Target, cytidylate kinase from Syntrophus: MKKETRSLDQLVSAQLARWHTRQAAQKKMEEEKPKPCMTISIDPGSGGVEIAKRLASLLGMDLLGSEIIQRIAESSEKSEEAVKSLDEKETSKLNSWLSSLFATQHLTPDEYLRHLTRVVGAIGKYGNAMLLGRGAQYILPRETTFRTRIIAPLDMRIEKAEKARNQSRKDAEDFVLKMEYDRRSFVEQYFHRDVTNPLDYDLVLNTENLSIDAAVATLETAFKAKFKGM

Starting binder, a nanobody (VHH): QVQLVESGGGSVQAGGSLRLSCAASGYIDDFFGIAWFRQAPGKGDERVAVIESYFFETNYADSVKGRFTISQDNAKNTVYLQMNSLKPEDTALYYCASTFFLGATGEYDNWGQGTQVTVSS

Folding the sequences together gives this model.
Amino acid sequence: MKKETRSLDQLVSAQLARWHTRQAAQKKMEEEKPKPCMTISIDPGSGGVEIAKRLASLLGMDLLGSEIIQRIAESSEKSEEAVKSLDEKETSKLNSWLSSLFATQHLTPDEYLRHLTRVVGAIGKYGNAMLLGRGAQYILPRETTFRTRIIAPLDMRIEKAEKARNQSRKDAEDFVLKMEYDRRSFVEQYFHRDVTNPLDYDLVLNTENLSIDAAVATLETAFKAKFKGM
Amino acid sequence: QVQLVESGGGSVQAGGSLRLSCAASGYIDDFFGIAWFRQAPGKGDERVAVIESYFFETNYADSVKGRFTISQDNAKNTVYLQMNSLKPEDTALYYCASTFFLGATGEYDNWGQGTQVTVSS
């Protein structure tokens, strides 16, 4: 049994290579449209990470956490590498989409936001990806993306933070509220949206009284129903 | 990049308690998860507990639910496994592993060397 250590940069490079290989195979086979994507906005303490991991495995999707998306988007070099596998036609479609997005949503020109939207947009063209956070639900086209938010009551999430972090109830509450503020502020700053608005999602799932298995089954069914025949 | 060092193992009588520590060095990021695994003699690896640092989600194997508790202290970059009501079948080499969100298949990116726990009847 050999256990290998991998850095985040090695995982990023492997993902970029996988997208290149997938795109080449799609062109050679003249396959139909890329498989749809899913975005998941996870309230911390809601159980959403385990749900996302199981669902991505079940659907055979690439699972892209906020860390890897952010790592790529922070670098002009990595951001351009992420889009390199698109041909000229797909790149032109991506650029048109992003221009329209910035104009219609009145997004502020910002170097990080420009990189973020290009990277996420490119992932949407590669397809078959589950994106966690970073406002991906506001970047990807609705017709090819299933947008999910996973929530739970605040008191339950505070209790989980208290136990997991060995904090007093008061300190856990302050921590959770600060996280909510920071997440809400990020979305508001860059996308001028309220991340809690249910109209921004195809499905909002409250896990208070749902098992992880039930949540996964529900999301799988809803995802397949939206994209039946695709 | 991340190096994981376990401590706190030892020998204890059945019904006793131990607290294991997994100290992370060389990398600090609130967005990756840490799991405890154990390998008993002649058996395969079992993931007994996992904590996702940023989302503070915890999950446990059925064999340890109610007896083991995973938690973390971000100030010390340390993840703990509190093991109560220990049984002889809990005897194993316990080791921690870390993962980034990129591994949807449950792959782990860094592994510790482990600490031995022995529970006598």

The binder's CDR2 lies against the target's glycine-rich loop (P44, G45, G47), the start of the following helix (G48 to K53), and nearby helices bearing A161, A164, F175 and M179. CDR3 and part of the framework meet the target's N-terminal stretch from K3 to L11, and CDR3 also reaches target G65 and I68. All structures and binding outcomes described here are computed, not measured. Each step edits the baseline, the best binder so far.

Step 1 is F56L+N59F, both in CDR2. Binder F56 sits among target P44, G45, K160, A161, F175, V176 and M179, while binder N59 only grazes target E50 and I212. Predicted affinity worsens greatly, and neither edit is kept. L56 loses target G45, K160 and V176, and F59 settles against target E50 and I212. Leucine may underfill the pocket, although this step cannot separate the two edits.

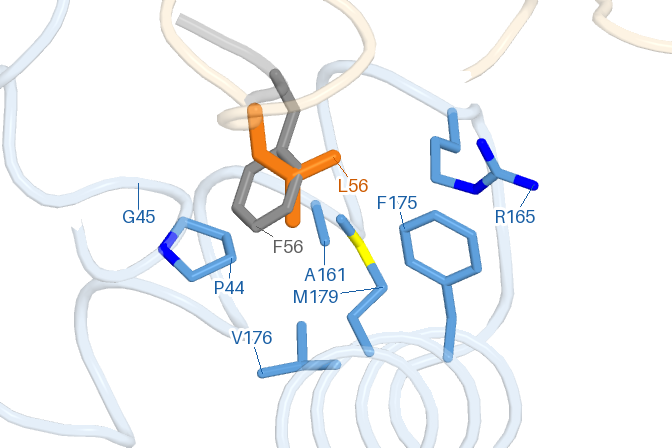
F56L beside target P44, A161, F175 and M179, with the old side chain gray, the new one orange and target residues blue. Only one of the repeated predictions is pictured each time, with dashes for its possible hydrogen bonds; some don't hold up in repeat predictions, and the text doesn't count them.

Step 2 is F55Y. In CDR2, F55 rests on target I42, P44 and V49 and forms a backbone hydrogen bond with target G45. With F55Y in place, predicted binding is stronger, and the edit enters the baseline. Y55 keeps the same contacts, while in CDR3 F101 shifts onto target L11 and I68, and L102 onto target L63. The added hydroxyl has no evident partner, so the local contacts do not explain the gain.

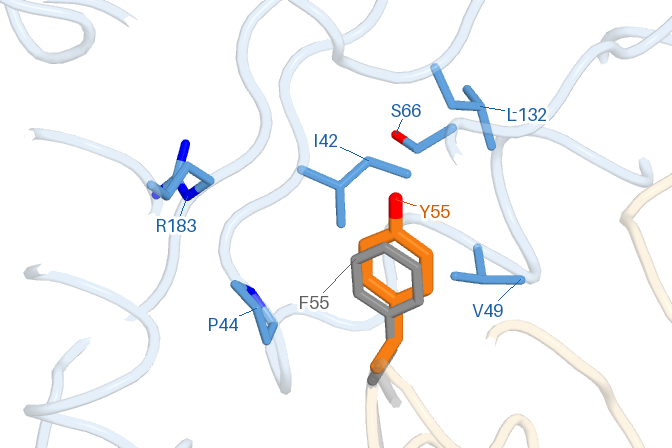
F55Y with target I42, P44, V49 and R183.

Step 3 is F31I, in CDR1, where the phenylalanine touches target S66 and E67. The modelled association is on par with the baseline, which stays unchanged. I31 makes no lasting contact, and several framework residues pick up target M1. The ring's contacts appear to be dispensable.

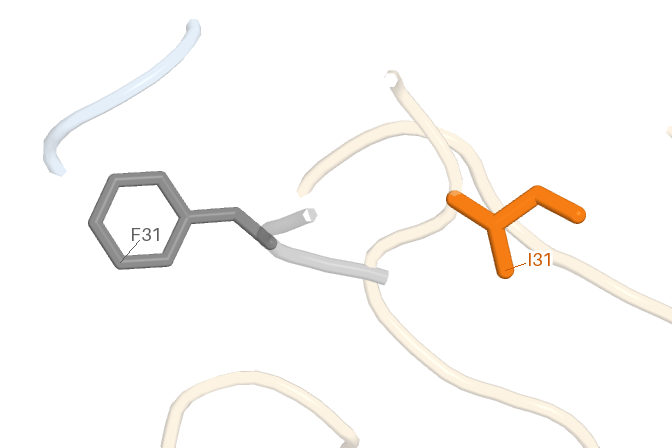
F31I, with the old binder laid onto the new pose and no target residue near enough to draw.

Step 4 is E52Y. Binder E52, in CDR2, lies against target V49 and forms a salt bridge with target K53. The target is predicted to be engaged better than by the baseline, and E52Y is carried forward. Y52 covers target V49 and E50 and hydrogen-bonds to E50 and K53. A ring that buries helix surface while offering a polar tip seems to be worth more here than the salt bridge.

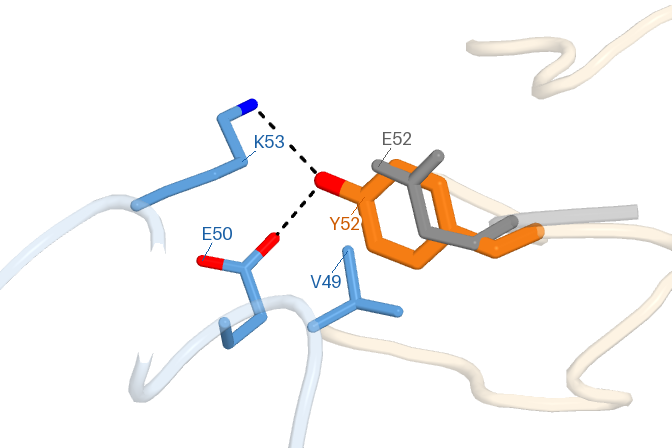
E52Y with target V49, E50 and K53.

Step 5 is I51V+F101P. In CDR2, I51 touches target A164, and in CDR3, F101 spans target L8, L11, E67 and I68. Computed affinity worsens, and the pair is dropped. V51 scarcely reaches A164, and P101 retains only E67. Both edits remove hydrophobic contact, and proline also restricts the backbone, so either could be responsible.

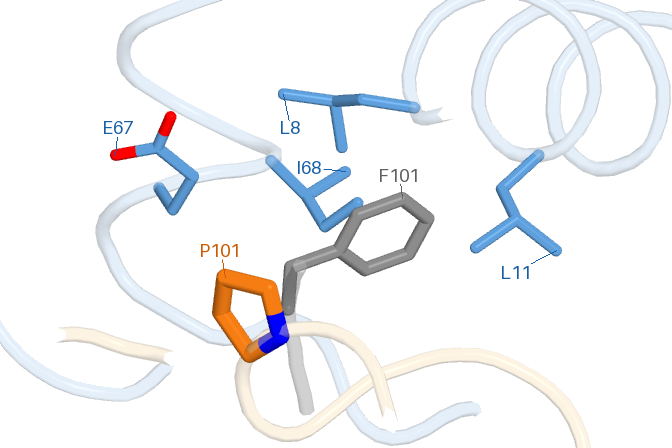
F101P with target L8, L11, E67 and I68.

Step 6 is Y54F+Y108D. Y54 in CDR2 leans on target M179, while Y108 in CDR3 just brushes target R6 and K53. Binding is predicted to be weaker than for the baseline, which stands. F54 keeps M179 and D108 remains peripheral, but the pose shifts and binder F101 leaves target L8 and L11. That lost packing may explain the decline, which cannot be assigned to either edit alone.

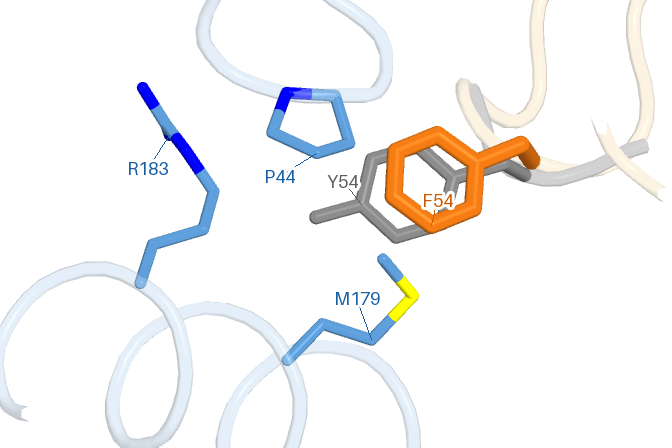
Y54F with target P44, M179 and R183.

Step 7 is N59F by itself. In the current baseline, N59 contacts target E50. For the binder carrying N59F, association is disfavored in the prediction, and the edit is rejected. F59 adds contact with target I212, but binder Y52 loses its hydrogen bond to target K53. The bulky ring may disturb the neighboring polar contacts at a cost that its extra packing does not repay.

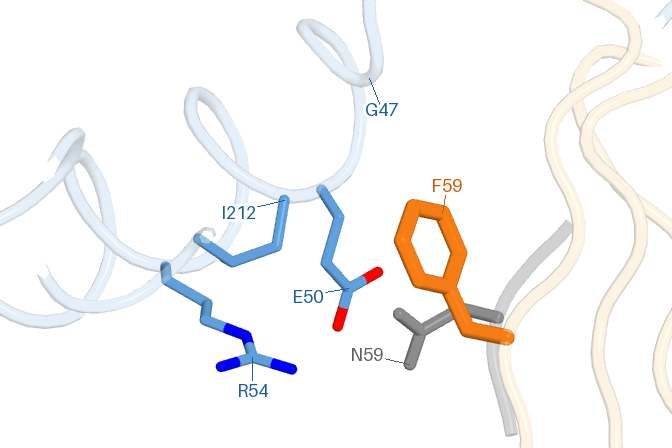
N59F with target G47, E50, R54 and I212.

Step 8 is Y54S+F56H. Both binder rings touch target M179, and F56 fills the pocket between the glycine-rich loop and the adjoining helices. Predicted engagement is worse than for the baseline, so both rings stay. S54 hydrogen-bonds to target E67 and R183, while H56 loses target P44, G45, R157, K160 and V176. As in step 1, a smaller residue at 56 plausibly fits the pocket less well, though again a second edit is present.

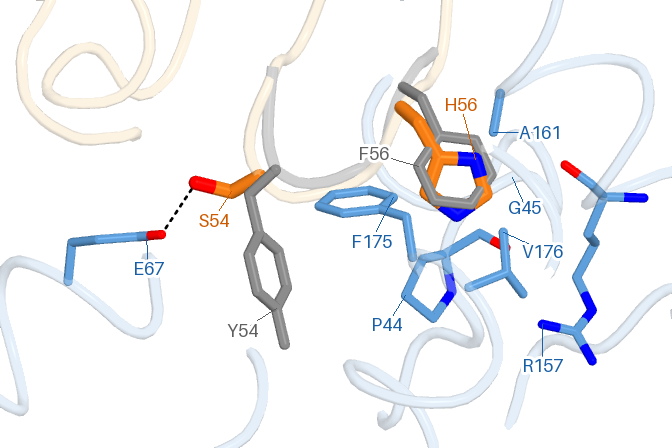
Y54S+F56H with target P44, G45, E67, A161 and F175.

Step 9 is Y54E, which replaces the binder ring lying on target M179. Predicted affinity is maintained, and the baseline keeps Y54. E54 gives up that contact and sits near the like charge of target E67. Position 54 thus appears tolerant, which suggests, without proving, that the partner edits mattered more in steps 6 and 8.

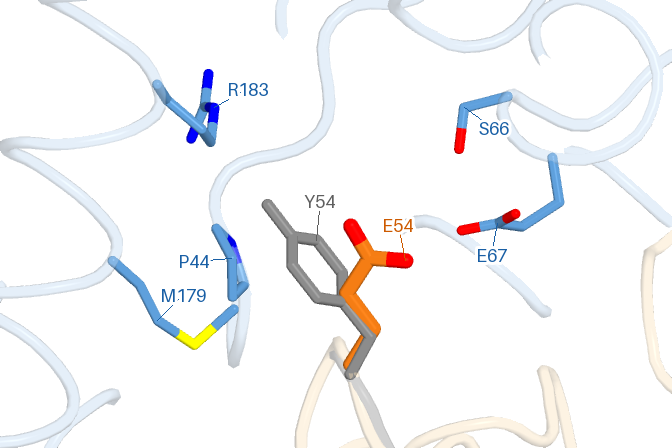
Y54E with target E67, M179 and R183.

Step 10 is E57L. Binder E57, in CDR2, nestles against target G47 and V49 and hydrogen-bonds to the backbone of target G48, V49 and E50. With E57L in place, binding is expected to be far weaker, and the edit is discarded. The binder can no longer be placed reliably on the target. The first turn of a helix exposes backbone NH groups and a partial positive charge, which suit a carboxylate, and leucine probably leaves them unsatisfied.

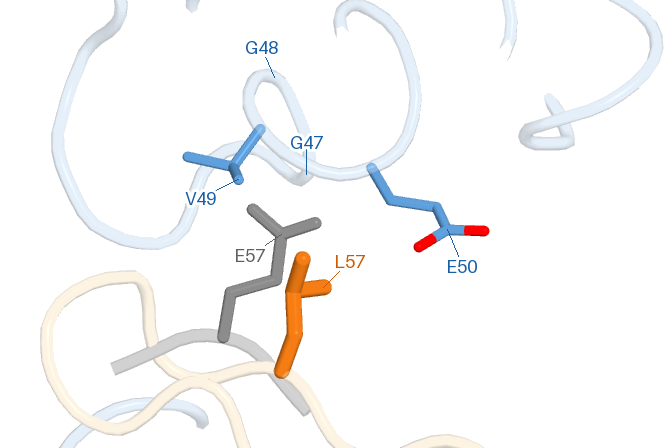
E57L with target G47, G48, V49 and E50.

Step 11 is L102I+G103T, in CDR3. L102 touches target K53 and L63 and shares a backbone hydrogen bond with target G65, while G103 hardly meets target L63. The modelled association is favored over the baseline, and both edits are adopted. I102 loses the G65 bond but reaches target L132, and T103 makes only glancing contact. Binder F101 gains target V12, and binder A104 gains target A56. The β-branched residues may seat the loop more snugly, but their separate shares are unknown.

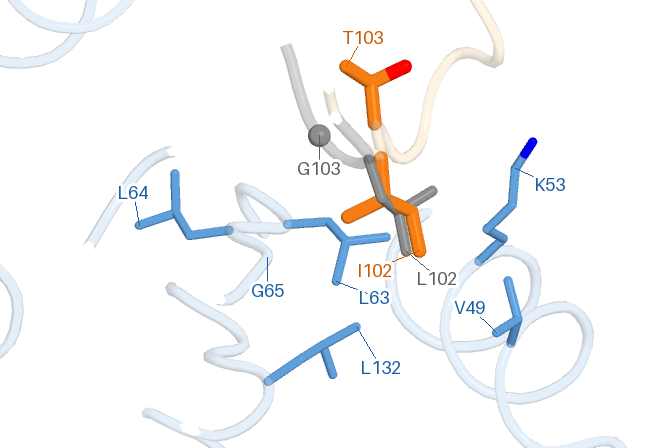
L102I+G103T with target K53, L63, G65 and L132.

Step 12 is E57Q, at the binder glutamate that caps the backbone of target G48 to E50. The target is engaged worse in the prediction, and E57 is retained. Q57 still hydrogen-bonds to the target backbone, now at G47, V49 and E50, while binder Y52 loses its bond to target K53. Taken with the larger loss for leucine, this suggests that both hydrogen bonding and negative charge count here.

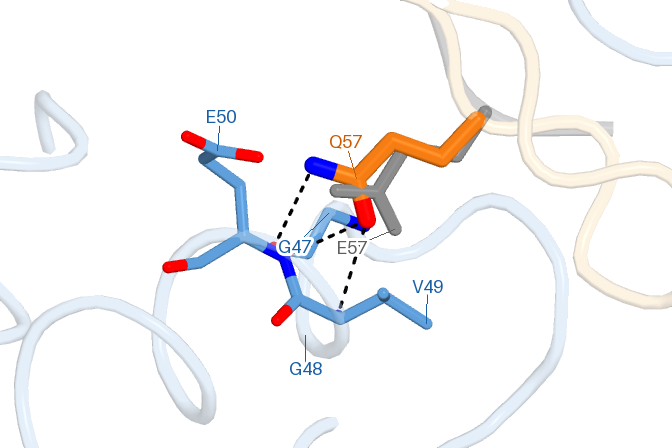
E57Q with target G47, G48, V49 and E50.

Step 13 is N59Q, lengthening the binder amide that rests on target E50. Computed affinity holds steady, and the baseline is unchanged. Q59 makes the same contact, and nothing changes elsewhere. The position seems to accept a slightly longer polar side chain more readily than the ring of step 7.

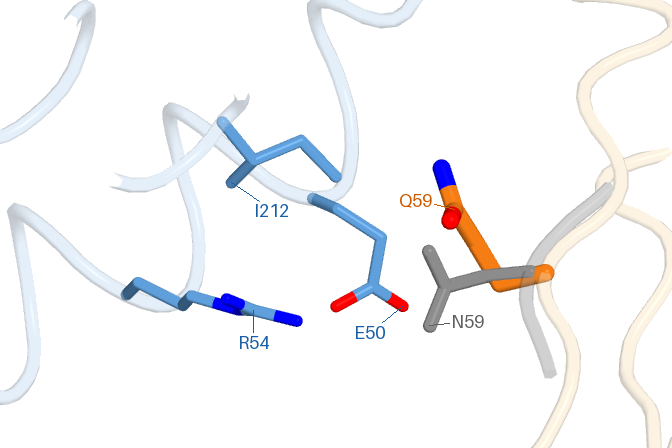
N59Q with target E50, R54 and I212.

Step 14 is D109G. In CDR3, D109 holds target R6 through a salt bridge and a backbone hydrogen bond, and also touches target L11. Predicted binding is weaker than for the baseline, so D109 stays. G109 preserves only the backbone bond. Loss of the side-chain contacts is the likely cause, perhaps compounded by glycine's flexibility.

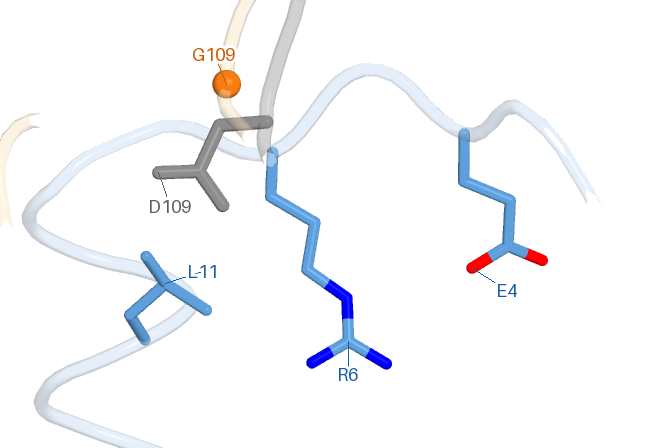
D109G with target E4, R6 and L11.

Step 15 is Y52R. Binder Y52 lies over target V49 and E50 and hydrogen-bonds to E50 and K53. For the binder carrying Y52R, the computed association is disfavored, and the edit is not kept. R52 loses these contacts and brings a positive charge close to target K53, while the salt bridge from binder R47 to target E50 disappears. Repulsion and lost packing probably both contribute.

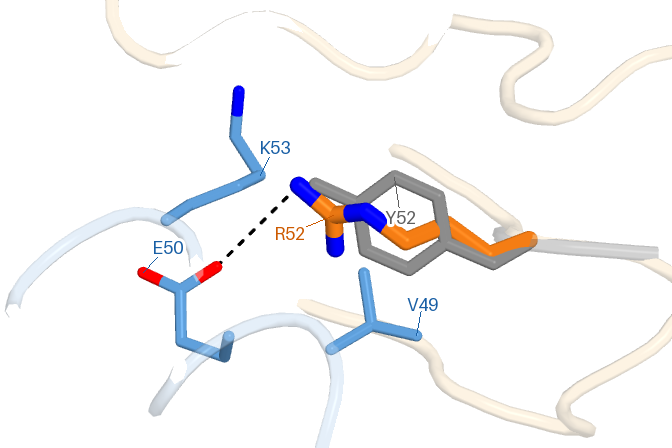
Y52R with target V49, E50 and K53.

The best design overall carries E52Y+F55Y+L102I+G103T. It is predicted to bind far better than the starting binder, and its interface is modelled with confidence.

Final sequence: QVQLVESGGGSVQAGGSLRLSCAASGYIDDFFGIAWFRQAPGKGDERVAVIYSYYFETNYADSVKGRFTISQDNAKNTVYLQMNSLKPEDTALYYCASTFFITATGEYDNWGQGTQVTVSS

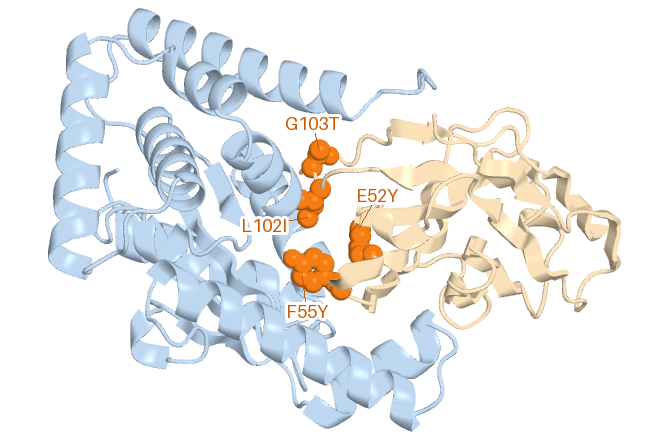
The final complex, with the target pale blue, the binder pale orange and side chains that differ from the start as orange spheres.

Against this target, the predictions favor a binder whose CDR2 presents glutamate at 57 to the helix backbone at target G48 to E50, tyrosine at 52 over target V49 and E50, and tyrosine at 55 beside the glycine-rich loop. In CDR3 they favor aspartate at 109, paired with target R6. Evidence from paired edits also supports phenylalanine at binder positions 56 and 101, for the pocket around target F175 and the patch around target L11 respectively, and binder I102 together with T103. Binder positions 31 and 54 each tolerate a quite different side chain, and 59 accepts either amide. The changes to avoid are a neutral or, especially, hydrophobic residue at 57, a positive charge at 52, a bulky ring at 59, removal of the side chain at 109 and, probably, smaller residues at 56 and 101.